Target, a metallophosphoesterase from Pseudomonadota: MKIALLSDLHGNLEALQACLRHACGQGAGRFAFLGDLVGYGADPGAVLDIVRAHASCGAVVVQGNHDAAILHADHTLSSDARTAIDWTRARLAQPQRDFLASLPLIVRQDAICFVHSSADAPARWTYVSDERMAERSLAAAGSTWCFSGHVHDQVLYYRGAGQGLMAFRPVPGAPIPVGAHRRWLALVGSSGQPRDGNTAAAYAVFDIGRRELVFFRVPYDHACAAAKVRAAGLPEALALTLERGE

Starting design, a 74-residue minibinder: MKERIIFNFTEKQFDIIFDFMEEYKGVKDPEEQFELLLKYVSKTTDDKEFLKILKNFSPEEREFFMAILKNQRR

Co-folded model of the target and the binder:
């Protein structure tokens, strides 16, 4: 059974659709959405409706900090992020807001932990930005495999020979054995707002039975996504981020 | 038209790679990393097929593998 792991969709419909088509081509039969379904992007309602349909079919969905910010103002967000959140809130229907409110911060099943940020105090939205923070998250997860987003970058952390976690930066498309003899924290990257200089949407596929993980970068119509951000009157920097992957 | 390059390493072969990456995490140059990996494999396992695979990469396979090593820079 293959599970597609998508995170930080940020209202980017074109990226989401490209990743979903690609995941079907990879044979994914299950889905996990690791939060930040909205914020930044111009198609929050459409993205939420798609994710909600997957949730009704058993997909795992966890809440991210931009999702929570729809419900409760978050003054730690940047000015551009808050503008996008205010714009988004004004356009969401009550059932869409109710869906965001219903999302758990963390889900554990089948030796897998799903969380948007760190499993260590998930509501603090701590960035897992290095091996020490990764170690705290994986320890708190208590799972063999932990999957997260939030940092908008693809990294695989693994347990070394008793010396803490090591970081491995994956190459897209290369299968990685992630056997249960180690513990793993994978940051799956952002489908909707990559920030690593690559405009292609990021996501991952975990084959549960084979214990193999593949990270992907999926080209999509990022020019169209950026044009929608501009047409919505959202801050120009948010369109530039999509055009540049920065 | 390029086909996707897929390394069919076993889990044990990947474990050697992961252990190598930990042991030599301070080495940033991908050519130096690859030379050290060859020595590491020859000293830590009797897996002659693994060493043969690494030594006999095609130019495309080597370029792709070197991109993996470069991507680990600090």
């Amino acid at each position: 059974m293959k599970i597609a792991l998508l995170s930080d969709l940020h209202g980017n419909l074109e990226a989401l659709q490209a990743c979903l088509r690609h995941a079907c081509g990879q044979g994914a039969g299950r889905f996990a959405f690791l939060g930040d379904l909205v914020g930044y992007g111009a198609d929050p309602g459409a993205v939420l409706d798609i994710v909600r349909a997957h949730a009704s079919c058993g997909a795992v969905v966890v809440q991210g900090n931009h999702d929570a910010a729809i419900l409760h103002a978050d003054h730690t967000l940047s000015s551009d992020a808050r503008t996008a959140i205010d714009w988004t809130r004004a356009r969401l229907a009550q059932p869409q807001r109710d869906f965001l409110a219903s999302l758990p911060l963390i889900v554990r099943q089948d030796a897998i932990c799903f969380v948007h940020s760190s499993a260590d105090a998930p509501a603090r939205w701590t960035y897992v930005s290095d091996e020490r923070m990764a170690e705290r998250s994986l320890a708190a997860a208590g799972s063999t495999w932990c999957f997260s987003g939030h940092v908008h970058d693809q990294v695989l952390y693994y347990r070394g020979a008793g010396q803490g976690l090591m970081a491995f930066r994956p190459v897209p498309g290369a299968p990685i054995p992630v056997g249960a003899h180690r513990r793993w924290l994978a940051l799956v990257g952002s489908s909707g707002q990559p920030r690593d200089g690559n405009t292609a949407a990021a996501y991952a596929v975990f084959d549960i039975g084979r214990r193999e993980l593949v990270f992907f970068r999926v080209p999509y119509d990022h020019a169209c996504a950026a044009a929608k951000v501009r047409a919505a009157g959202l801050p120009e920097a948010l369109a530039l981020t999509l055009e540049r992957g920065e | 038209m390029k086909e996707r390059i897929i390394f069919n390493f076993t889990e044990k072969q990947f474990d050697i790679i992961f252990d190598f990456m930990e042991e030599y995490k301070g080495v940033k140059d991908p050519e130096e990393q690859f030379e050290l990996l060859l020595k590491y494999v020859s000293k830590t396992t009797d897996d002659k097929e693994f060493l043969k695979i690494l030594k006999n990469f095609s130019p495309e396979e080597r370029e792709f593998f070197m991109a993996i090593l470069k991507n680990q820079r600090r």

The site spanned target strands carrying Y158, M166, F168 and W184, along with neighbouring loops. Binder helix 2 set F18 against the aromatic residues and D15 and D19 against R182, while helix 5 and the tail after it lay along V171 and R169. Throughout, residues numbered above 100 are the target's and the rest are the binder's. All structures and binding effects were computed, and none was measured.

The first variant combined E11K and Q72E. In helix 2, E11 had touched P177 and H181 and hydrogen-bonded to the G179 backbone; in the tail, Q72 had lain against F168 and R169, bonding to the latter's backbone. Predicted binding was greatly diminished. No reliable pose emerged, so contacts could not show which charge change mattered.

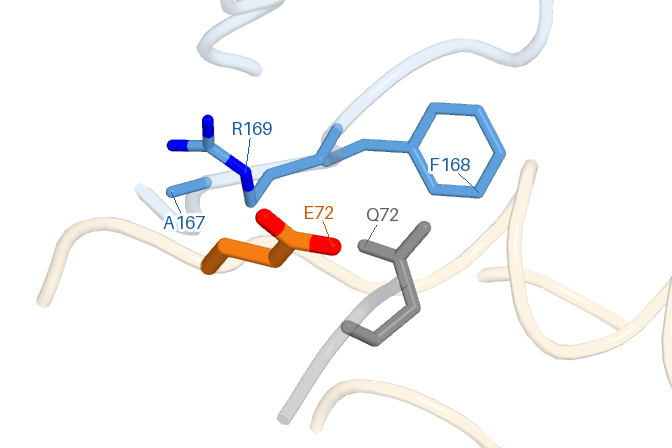
Q72E laid onto the earlier pose near target A167, F168 and R169, with the old side chain gray, the new one orange and target residues blue. Each close-up shows one of several predicted models, with close polar atoms joined by dashes; the description keeps to bonds found in a majority of the models.

Next came D15S, D19E and A67F. Both aspartates had formed salt bridges with R182, D15 also bonding to H181, while A67 in helix 5 had no steady contact. Modelled affinity after these substitutions was sharply reduced. The binder could not be placed with confidence; disturbing both acidic partners of R182 was one possible cause.

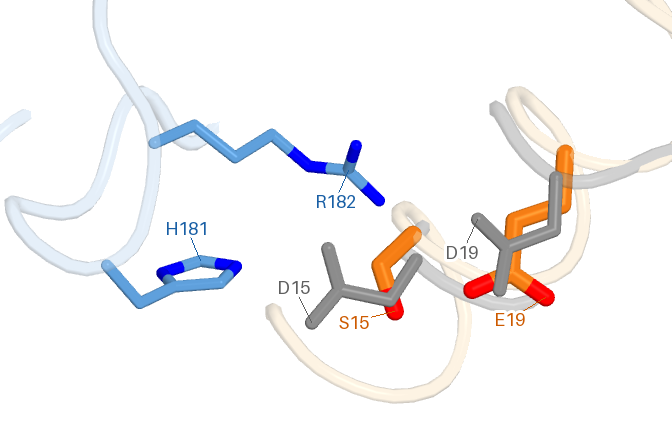
D15S and D19E laid onto the earlier pose beside target H181 and R182.

I6A, F18Y and I68V changed residues that had, respectively, grazed P175, nestled among Y158, F168 and W184, and rested on V171. In the model, this variant looked like a far worse binder than the starting design. Its pose was uncertain. A hydroxyl may have suited the aromatic pocket poorly, though both isoleucines were trimmed too.

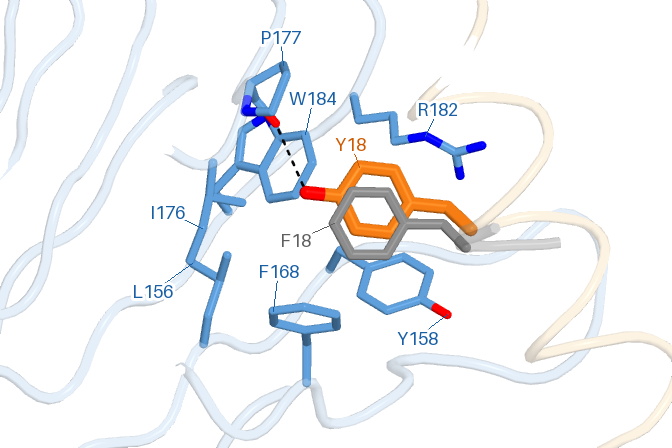
F18Y among target Y158, F168, I176 and W184.

N71G removed a tail side chain that had leaned on R169. Against the starting design, it was predicted to give a far better binder, and it became the current lead. The G71 backbone hydrogen-bonded to the A167 backbone and to R169. The pose shifted, bringing M21 onto M166 and F18 onto R182, while E11 left G179 and H181. A small residue probably let the tail approach the target strand closely enough to pair backbones.

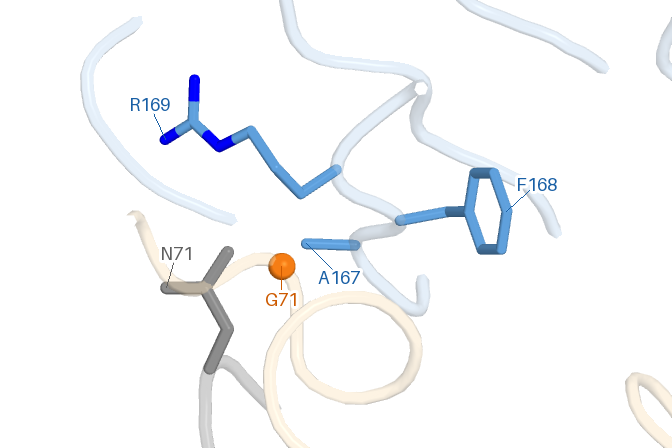
N71G near target A167, F168 and R169, with the old binder laid onto the new pose.

D15N neutralized an aspartate that had bonded to H181 and formed a salt bridge with R182. It was expected to leave affinity about intact and was not kept. N15 still hydrogen-bonded to R182, although binder F64 lost touch with V171. The charge seemed dispensable, perhaps because D19 also paired with R182.

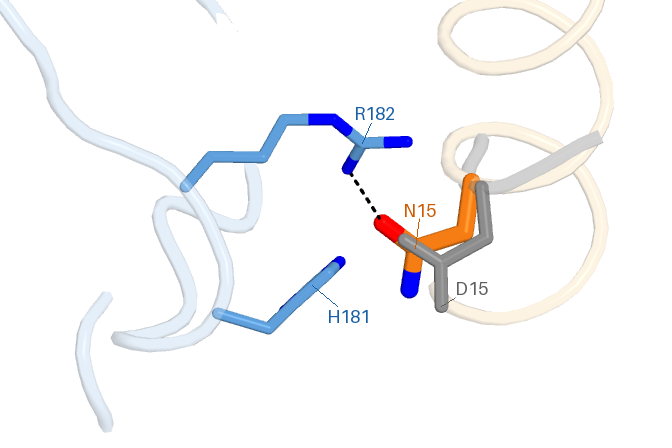
D15N beside target H181 and R182.

E3K, L69F and G71E were examined together. E3 in helix 1 had no steady contact, L69 in helix 5 had rested on F168, and G71 had bonded to A167 and R169. Computed binding was greatly diminished. No dependable pose was found; larger side chains at 69 and 71 may have crowded the target strand.

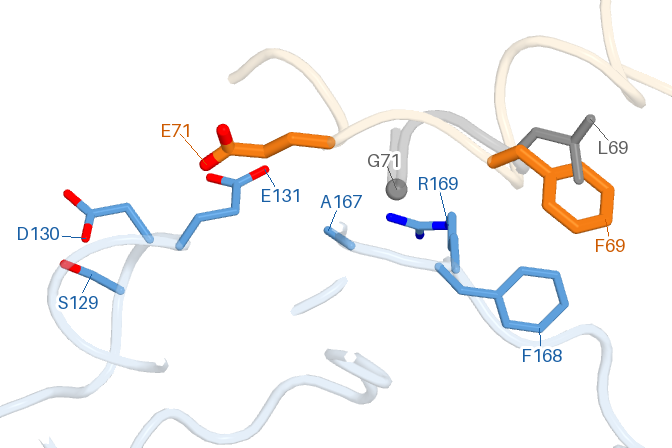
G71E and L69F near target E131, A167, F168 and R169.

E11M was paired with R73L. E11 had touched P177, while R73 in the tail had formed a salt bridge with D153, touched D196 and sat near the similarly charged R169. Predicted affinity afterwards was reduced. M11 spread across P175, I176, P177 and E212, and L73 lay against R169. The added nonpolar contact apparently did not make up for the lost salt bridge, though neither substitution was tested alone.

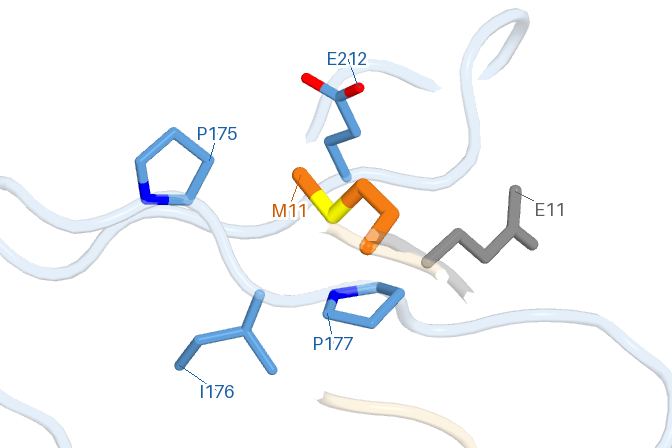
E11M with target P175, I176, P177 and E212.

D19Q and R73E altered the binder's salt-bridge partners for R182 and D153, respectively. The modelled variant looked like a far worse binder than the current lead. It had no trustworthy pose. Removing one ion pair and turning the other into a likely repulsion offered a plausible explanation.

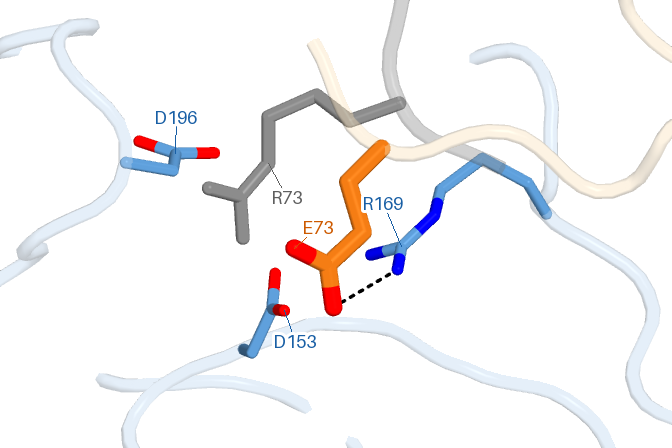
R73E near target D153, R169 and D196.

I68N came with Q72E. In helix 5, I68 had touched F168, R169 and V171 and paired backbones with R169, which Q72 only brushed. Against the current lead, the pair was predicted to give a far better binder, and both were carried forward. N68 kept the backbone pairing and added a side-chain hydrogen bond to the R169 backbone, while the E72 backbone also bonded to R169. In helix 1, R4 reached G173 and A174, and F7 reached F168. An amide probably suited this exposed target backbone, though the credit could not be divided. Q72E had also been in the first variant, which suggested that E11K or the earlier pose was the difficulty there.

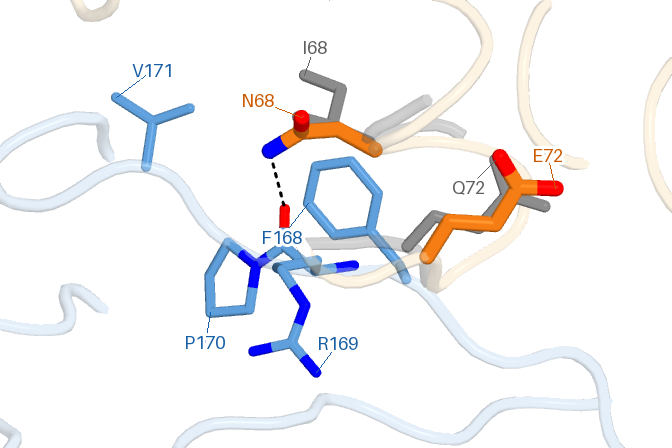
I68N and Q72E along target F168, R169, P170 and V171.

D15N returned alongside R74N. D15 had engaged H181 and R182, and the terminal R74 had no steady partner. The substitutions were expected to leave affinity essentially intact and were not adopted. N15 hydrogen-bonded to R182 and N74 stayed free, again suggesting that a neutral polar residue sufficed at 15.

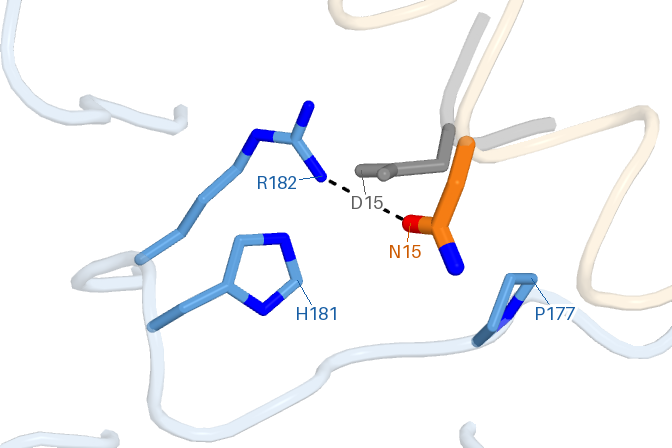
D15N with target P177, H181 and R182.

The next variant carried F7L and D19H. F7 had covered F168 and V171, and D19 had formed a salt bridge with R182. Predicted binding was greatly diminished. L7 only skimmed A174 and P175, H19 scarcely reached R182, and R4 left G173 and A174. Lost aromatic packing, the lost ion pair or both could have been responsible.

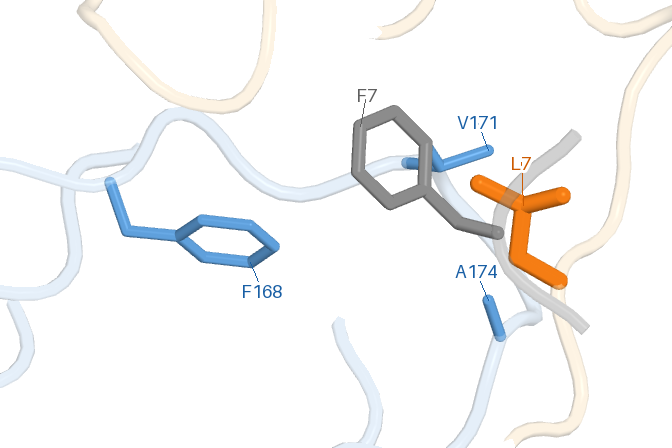
F7L near target F168, V171 and A174.

E3M, R4Y and K70L followed. E3 had touched V171, R4 had lain on G173 and A174 with a bond to the G173 backbone, and K70 in helix 5 had grazed A167. Computed affinity after the changes was sharply reduced. M3 made no steady contact, Y4 just reached V171, and L70 still grazed A167. Helix 1 had probably loosened its hold on the target loop.

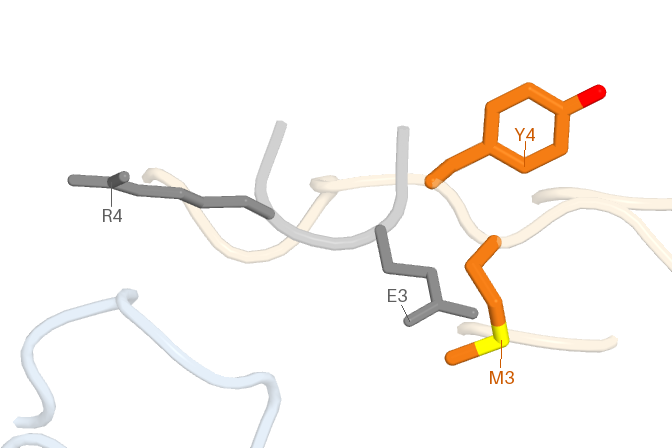
R4Y and E3M, with the old binder laid onto the new pose and no target residue close enough to draw.

F14Y, L69M and G71S changed the residues that had met P177, F168 and the A167 backbone, respectively. In the prediction, the variant looked neither better nor worse than the current lead, which was retained. Y14 and M69 kept the same partners, while S71 traded the backbone bond for packing against A167 and F168. These positions seemed to tolerate conservative changes.

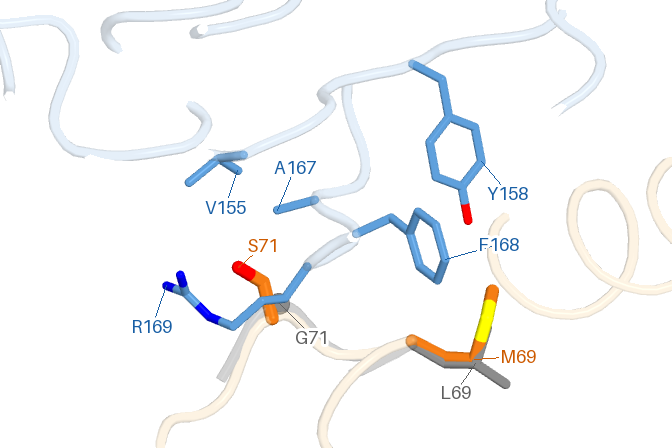
G71S and L69M near target Y158, A167, F168 and R169.

R73K exchanged the tail arginine that had paired with D153 and leaned on R169. Against the current lead, it was predicted to leave binding about unchanged and was not kept. K73 preserved both interactions, suggesting that either positive side chain could serve.

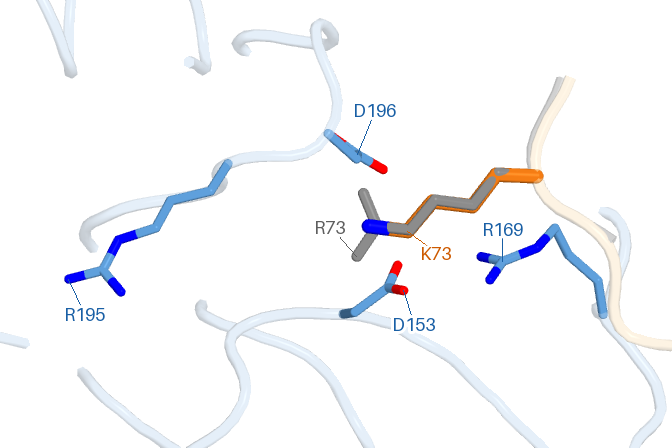
R73K with target D153, R169, R195 and D196.

I6F, T10N and F14W came together. I6 in helix 1 and T10 in the following loop had no steady contacts, and F14 in helix 2 had rested on P177. The substitutions were expected to raise affinity, and this variant became the current lead. F6 covered F168 and V171, W14 spanned F168 and P177, and N10 stayed off the target. F7 moved from F168 to G173 and A174, replacing R4 there. The larger aromatic side chains probably covered this nonpolar patch more fully, although no substitution was isolated.

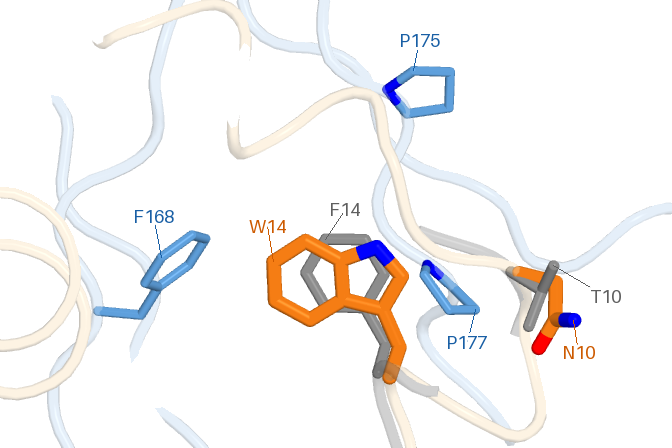
F14W and T10N with target F168, P175 and P177.

D15N, I17L and R73K were examined next. D15 had engaged H181 and R182, I17 in helix 2 had no steady contact, and R73 had met D153 and R169. Modelled binding was essentially unaffected, so the current lead stayed. N15 bonded to R182, L17 remained off the target and K73 kept the salt bridge, consistent with the earlier tolerance at 15 and 73.

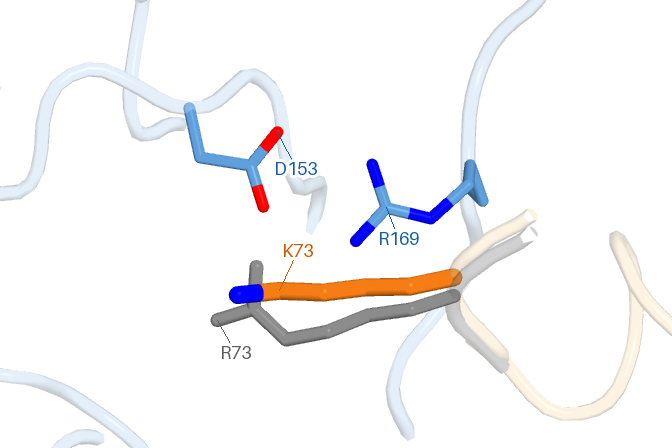
R73K beside target D153 and R169.

D15N and R73K, replacing the same partners of R182 and D153, were then combined with Q33L, at a helix 3 position without steady target contact. Predicted affinity after this combination was reduced. N15 still bonded to R182, but K73 touched only R169, and F6 lost F168 and V171. L33 made no contact, yet the other substitutions had been tolerated before, so it may have acted indirectly through the binder's fold.

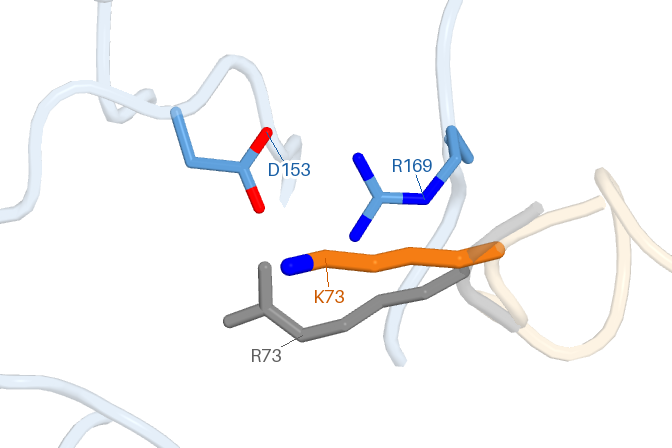
R73K near target D153 and R169.

E3F and R73E replaced a glutamate that had touched V171 and the arginine paired with D153. The modelled variant looked like a worse binder than the current lead. F3 found no steady partner, E73 merely brushed R169, and F7 took over F168 and V171 from F6. Losing the salt bridge probably contributed, as may the rearrangement of helix 1.

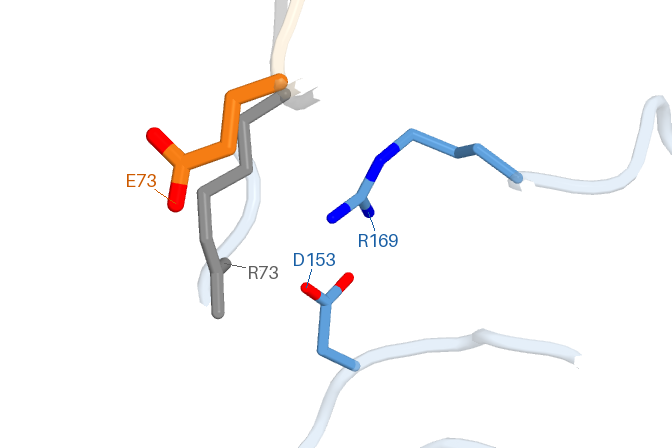
R73E near target D153 and R169.

The best design overall carried I6F, T10N, F14W, I68N, N71G and Q72E. It had a confidently modelled interface and was predicted to bind far better than the starting design.

Final sequence: MKERIFFNFNEKQWDIIFDFMEEYKGVKDPEEQFELLLKYVSKTTDDKEFLKILKNFSPEEREFFMANLKGERR

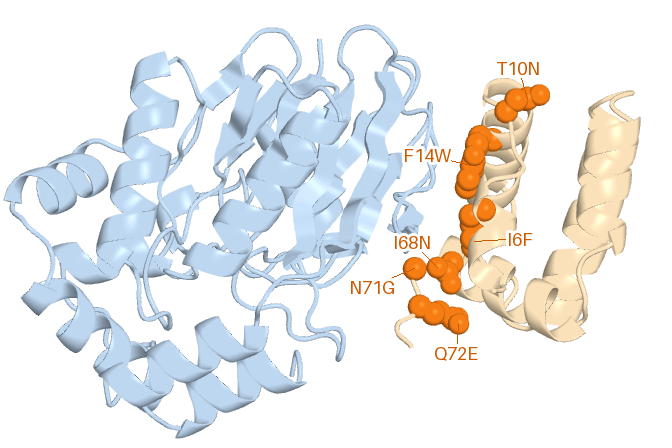
The final complex, with the target pale blue, the binder pale orange and side chains that differ from the start as orange spheres.

Overall, the predictions favored aromatic side chains over the target's nonpolar surface: binder F6 on F168 and V171, F7 on G173 and A174, W14 between F168 and P177, and F18 against Y158, I176 and W184. M21, F64 and L69 added nonpolar packing around them. Along target A167 to R169, they favored hydrogen bonding to the backbone, with asparagine at 68, accompanied by E72, and a small residue at 71. Glycine there was the only substitution to give a large predicted gain alone.

The predictions also favored aspartate at 19 and aspartate or asparagine at 15 facing target R182, and arginine or lysine at 73 facing D153. The changes to avoid, all inferred from combined substitutions, were a nonpolar or acidic residue at 73, replacement of D19, lysine at 11, tyrosine at 18, leucine at 7 or 33, added bulk at 69 and 71 together, and changes at 3 and 4 that loosened helix 1 from the target.